The target was an HMA domain-containing protein from bacteria.

Target sequence: MDENCHIEPAQKNATVEERQTMDTVVLTVWGMGCPNCAARVRNSLLSLYGVIEAYVDHVFGMAQVVFNPELATVEALLLAVARAGNDGRHEYGAQLLR

Starting binder sequence: SLEELLEIAKEAAKDPNPDPKIVIAIAFLLGREADEDPEAAEEILDAMQEIIEKNPDMDFSEEQKEKIEELIEEVKERIKERN

The two are predicted to dock like this:
Amino acid sequence: MDENCHIEPAQKNATVEERQTMDTVVLTVWGMGCPNCAARVRNSLLSLYGVIEAYVDHVFGMAQVVFNPELATVEALLLAVARAGNDGRHEYGAQLLR
Amino acid sequence: SLEELLEIAKEAAKDPNPDPKIVIAIAFLLGREADEDPEAAEEILDAMQEIIEKNPDMDFSEEQKEKIEELIEEVKERIKERN
Repeated sequence: MDENCHIEPAQKNATVEERQTMDTVVLTVWGMGCPNCAARVRNSLLSLYGVIEAYVDHVFGMAQVVFNPELATVEALLLAVARAGNDGRHEYGAQLLR
Repeated sequence: SLEELLEIAKEAAKDPNPDPKIVIAIAFLLGREADEDPEAAEEILDAMQEIIEKNPDMDFSEEQKEKIEELIEEVKERIKERN
């Protein structure tokens, strides 16, 4: 039970295609009240094809995302954050800070 | 890169009314990258502390204040061990 409060960041094996072009953005993220919220947001971002790395901090309300802009758009990243809350229990949002 | 972050921090230090989100972003990124270039990290830390001292009314949550303080101490200790 306590393992769910301790989630290691998932290692994603980015494909050769994902690594072709890399960009980094910083997002403000709201709605995260705990470390599990940050883990959900991070996992949703990593599940998006084109995302290589994601780091999320719920206290600061920030995420850093390394991604291939040829494969994923900033809009797709923002939608991935929102989707982390689609279990009906959480509402998350994000905005590009840069 | 820490060099880019340093420039952002220096520009914010010149701003008479900086956005609290910029200071939070600096802290967030510095916490991840301080080991890459301890000299640049020290300069960024100094700039961030100057911004905070000049703007005591910045809108931080108590948790954010605590985390920023903890990060400052950790980075200072990292720099100290290098000397």

All structures and outcomes described here were computed rather than measured, and real binding may differ.

The binder with I24->V/I26->L was predicted to match the starting design, which remained the current lead. In helix 2, the shorter valine still lay against target F60 and M62, as I24 had. Neither side chain at binder position 26 made steady contact with the target.

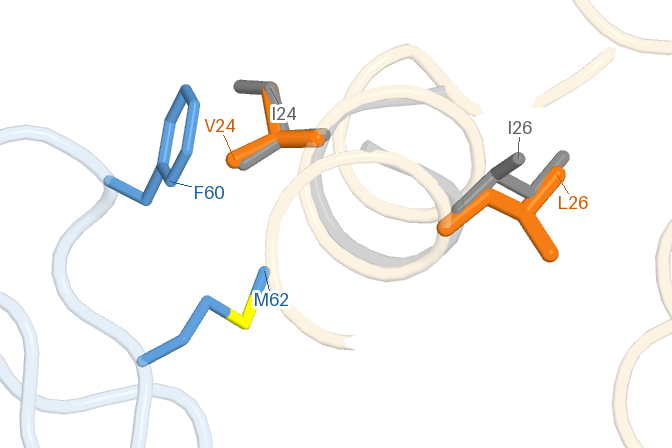
I24->V/I26->L with target F60 and M62; in close-ups, old side chains are gray, new ones orange and target residues blue. Only one of the repeated predictions is pictured each time, with dashes for its possible hydrogen bonds; the discussion ignores those that don't recur across predictions.

With L71->I, predicted binding was neither stronger nor weaker, and the change was not kept. In helix 4, L71 had no steady target contact, whereas the isoleucine reached target F60. This added hydrophobic contact brought no evident benefit here.

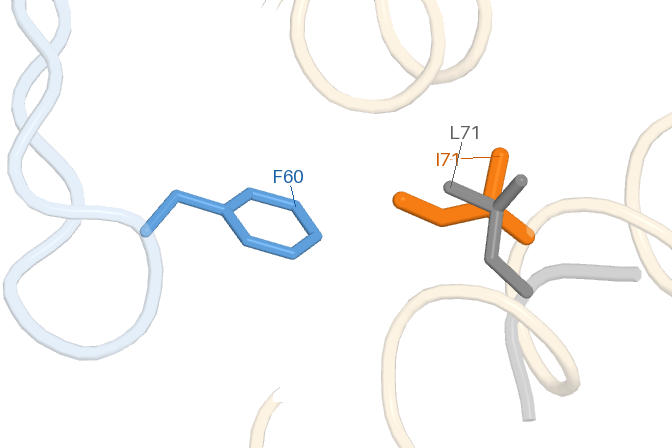
L71->I with target F60.

I24->E/R32->F gave what was expected to be a far poorer binder than the current lead, with no reliable placement on the target. I24 had covered target F60 and M62, while R32, also in helix 2, had rested on target Y55 and hydrogen-bonded to target Q64. A carboxylate beside a hydrophobic patch or the loss of a hydrogen-bond donor could each have been responsible.

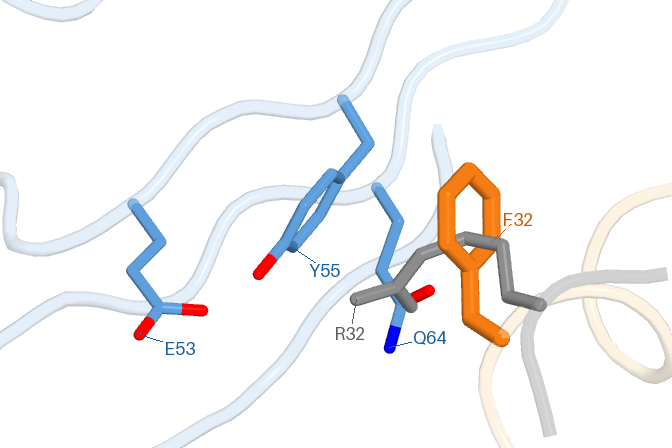
R32->F with target E53, Y55 and Q64.

The variant carrying I24->R was expected to bind about as well as the current lead and was not retained. The arginine lost contact with target M62 but stayed against target F60 and hydrogen-bonded to its backbone. Its long aliphatic stem and polar tip may together have compensated for the missing isoleucine.

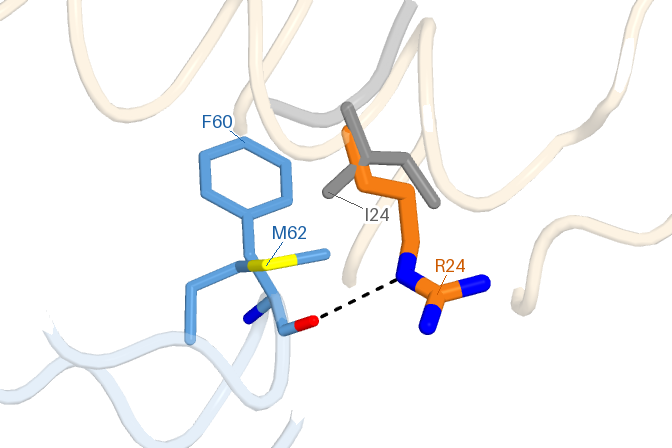
I24->R with target F60 and M62.

E33->H left modelled binding about where it was, and the current lead stood. In helix 2, E33 had only grazed target Q64, whereas the histidine formed a hydrogen bond to it. Such a bond may yield little when it replaces bonds to water.

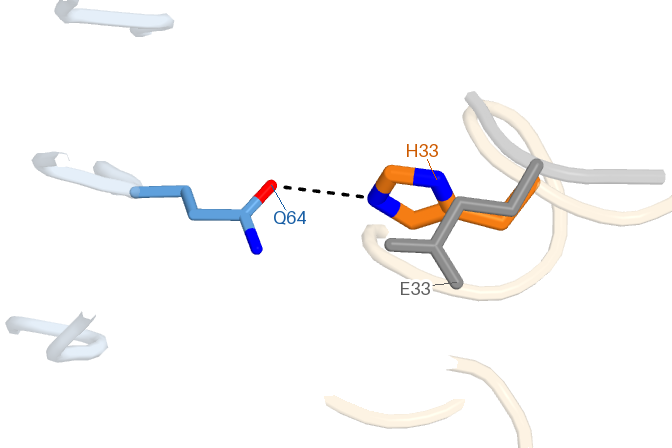
E33->H with target Q64.

F28->M/K67->Y produced a binder predicted to be much weaker, for which no dependable complex was obtained. From helix 2, F28 had spanned target Y55, D57, F60, M62, A63 and Q64. From helix 4, K67 had formed a salt bridge with target D57 and lain along the target loop residues V59 and F60. An aromatic ring at one site and a positive charge at the other were removed together, so their effects could not be separated.

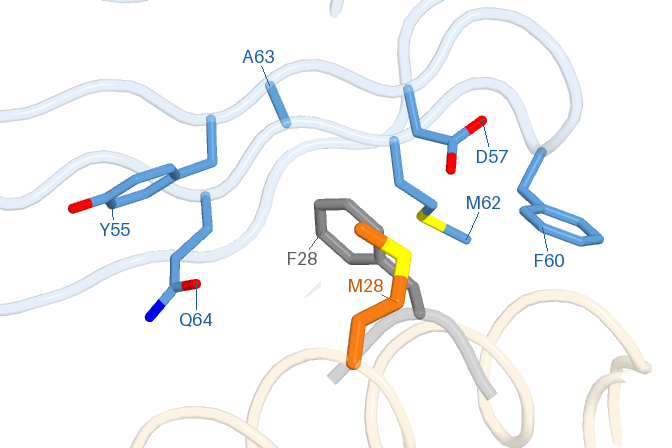
F28->M with target Y55, D57, F60, M62, A63 and Q64.

The binder with F28->Y/L29->F was predicted to fall far short of the current lead and had no well-defined binding position. F28 had sat mainly against the target's strands, with its neighbor L29 on target V26 and Q64. Burying a hydroxyl at position 28, crowding the interface with a ring at 29, or both may have spoiled the fit.

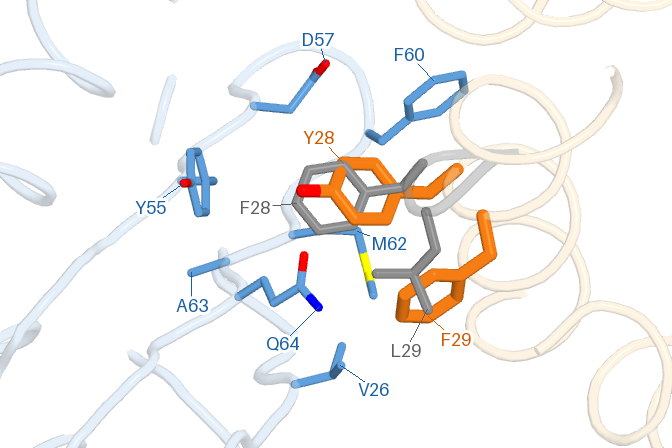
F28->Y/L29->F with target V26, Y55, D57, F60, M62, A63 and Q64.

The predicted effect of E4->L/K65->R was stronger binding, and this variant became the current lead. Neither position 4 in helix 1 nor position 65 in helix 4 touched the target steadily, before or after. The contacts therefore did not explain the gain, and neither change could be credited alone.

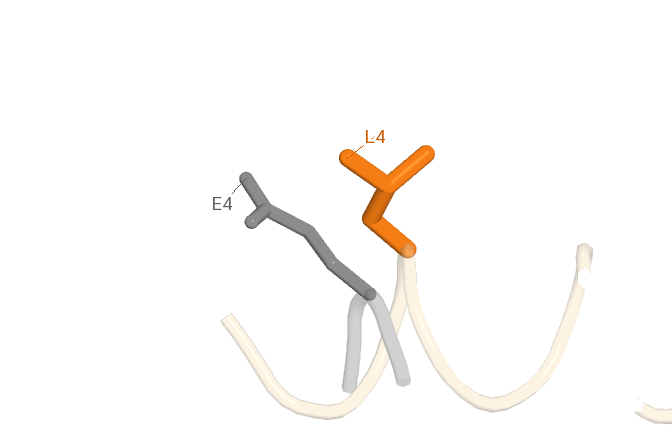
E4->L, with no target residue near enough to be drawn.

I24->V/F28->Y yielded what was expected to be a far poorer binder, one that could not be placed on the target with confidence. Both original residues had contacted target F60 and M62. Because V24 had been tolerated earlier and Y28 had now appeared in two large losses, suspicion fell on the tyrosine, whose hydroxyl may have lacked room or a partner. It was not tested alone, however.

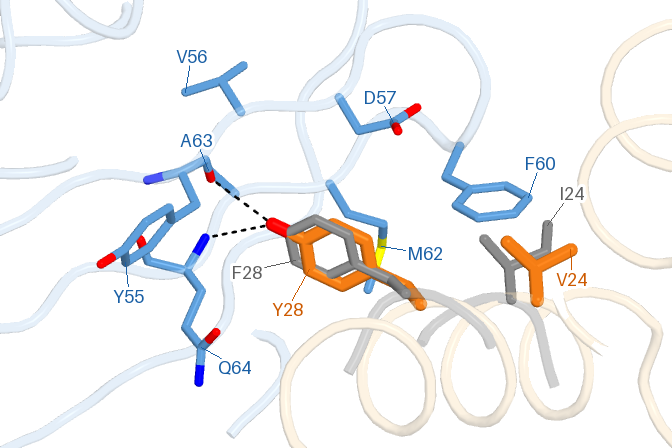
I24->V/F28->Y with target Y55, V56, D57, F60, M62, A63 and Q64.

The binder with I24->W/Q64->W was expected to underperform the current lead by a wide margin, and its position on the target was uncertain. Binder Q64, in helix 4, had leaned on target V59 and hydrogen-bonded to its backbone, while I24 had met target F60 and M62. Bulky indole rings may have crowded this loop or cost the backbone bond.

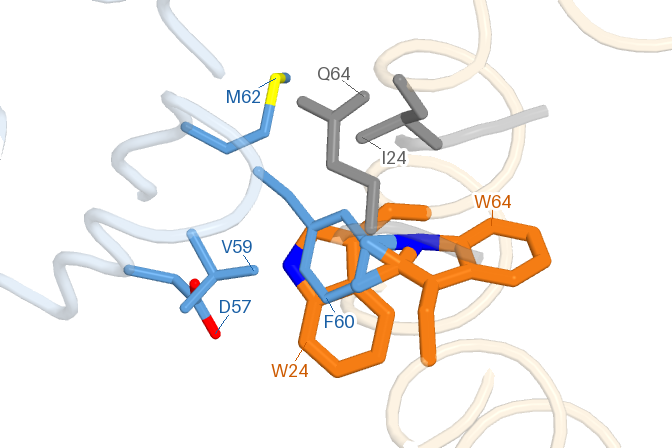
I24->W/Q64->W with target D57, V59, F60 and M62.

A25->M was predicted to strengthen binding and was carried forward with L4 and R65. In helix 2, the small alanine had reached only target M62. The methionine kept that contact and extended to V26, L97 and R98 on the target's strands. Its long, flexible, nonpolar side chain probably helped by covering surface that alanine had left open.

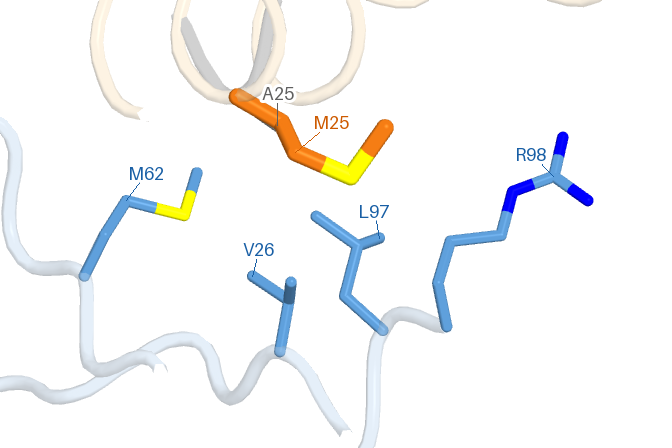
A25->M with target V26, M62, L97 and R98.

E50->R/L71->I gave what was computed to be a better binder than the current lead, and both changes were kept. Position 50, in helix 3, had no steady target contact with either residue, while I71 again gained a contact with target F60 that leucine lacked. Since L71->I alone had been neutral in the starting design, the gain could have come from R50, from the pair, or from I71 in its new background.

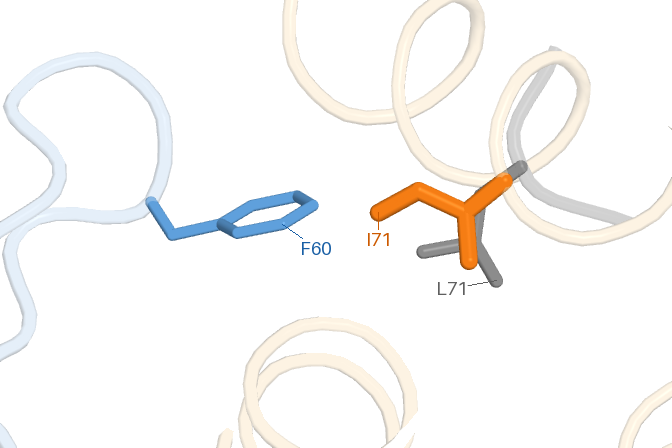
L71->I with target F60.

The binder with I24->R/F28->M was predicted to match the current lead and was not adopted. R24 kept the contacts with target F60 and M62 and added a hydrogen bond to the F60 backbone. M28 held on to target Y55, F60 and M62 but lost D57, A63 and Q64. Elsewhere, binder K21, I22 and Q64 picked up target T28, L97 and F60, respectively, perhaps offsetting that loss. Methionine could thus stand in at position 28, at least in this background.

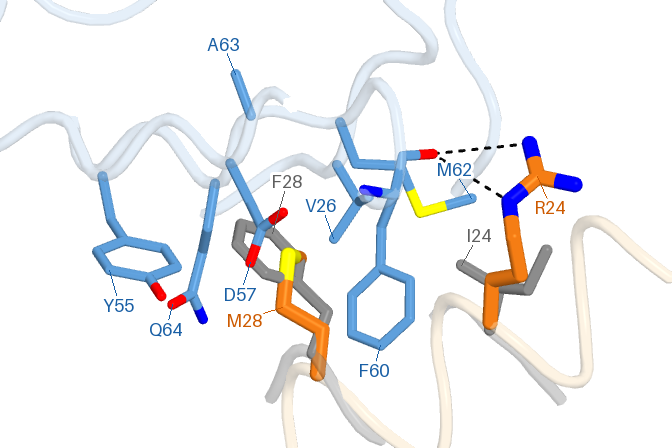
I24->R/F28->M with target V26, Y55, D57, F60, M62, A63 and Q64.

The expected effect of M25->A/E63->A was weaker binding, so the current lead stayed. Alanine at 25 gave up target V26, L97 and R98, retaining only M62. In helix 4, E63 had rested against target V59, which A63 scarcely reached. New contacts from binder K21 to target T28 and from binder Q64 to target F60 apparently did not make up for the shortened side chains.

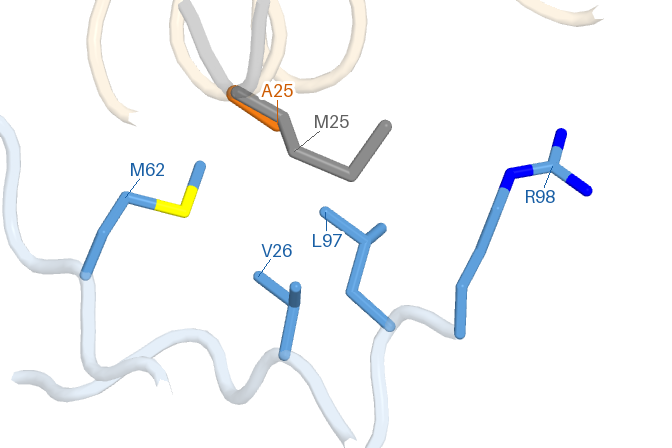
M25->A with target V26, M62, L97 and R98.

M25->A/Q64->E was predicted to give a far poorer binder. Position 25 again retained only target M62. Binder E64 lost the hydrogen bond to the target V59 backbone and only brushed V59 and F60, although binder K67 gained packing against target D57. Unlike glutamine, a charged glutamate side chain cannot donate a hydrogen bond, which may explain why this variant fared worse than the preceding one with the same M25->A change.

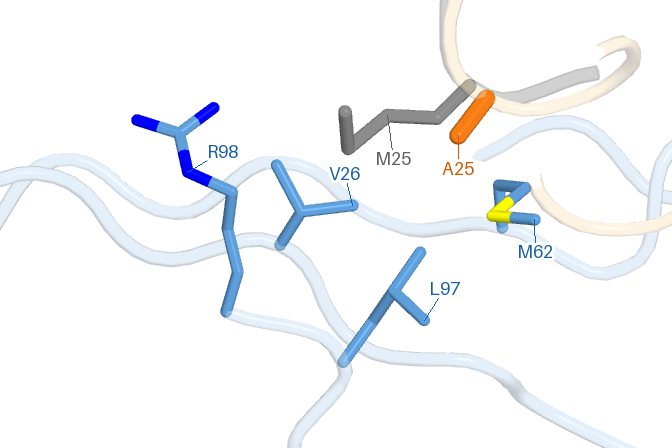
M25->A with target V26, M62, L97 and R98.

The binder with E63->L/K67->Y was predicted to bind far more weakly than the current lead. L63 still lay against target V59, and Y67 against target V59 and F60, but the salt bridge to target D57 was gone. With those packing partners preserved, the lost charge pair was the most plausible cause. This agreed with the earlier variant containing Y67, though neither isolated the change.

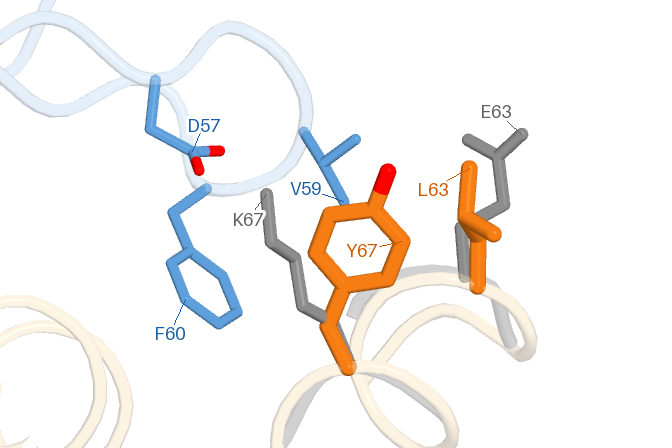
E63->L/K67->Y with target D57, V59 and F60.

The best design overall carried E4->L/A25->M/E50->R/K65->R/L71->I. It had a confidently modelled interface and was predicted to bind far better than the starting design.

Final binder sequence: SLELLLEIAKEAAKDPNPDPKIVIMIAFLLGREADEDPEAAEEILDAMQRIIEKNPDMDFSEEQREKIEEIIEEVKERIKERN

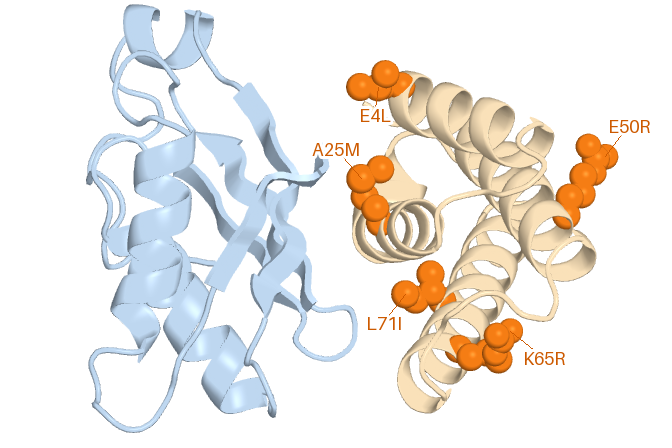
The whole final complex, with the target in pale blue, the binder in pale orange and side chains that differ from the start as orange spheres.

Taken together, the predictions favored a binder that covered target F60, M62 and the adjoining strands with nonpolar side chains from helix 2. Phenylalanine at binder position 28 made the broadest contact, supported by I24, A27 and L29, and a long hydrophobic residue at 25, here methionine, gave the only gain traced to a single change. Position 24 also accepted valine or arginine, while binder R32 and E33 supplied hydrogen bonds to target Q64. On helix 4, the favored residues were a hydrogen-bonding glutamine at 64 for the target V59 backbone, a positive side chain at 67 for target D57, and aliphatic residues at 68 and 71 beside target F60, with E63 against target V59. Binder L4, R50 and R65 accompanied gains without steady target contact.

The predictions argued against shortening binder M25 and against tyrosine at 28 or 67, glutamate or tryptophan at 24 or 64, and phenylalanine at 29 or 32. Each of these was tested only alongside another change, so their individual costs remained inferences.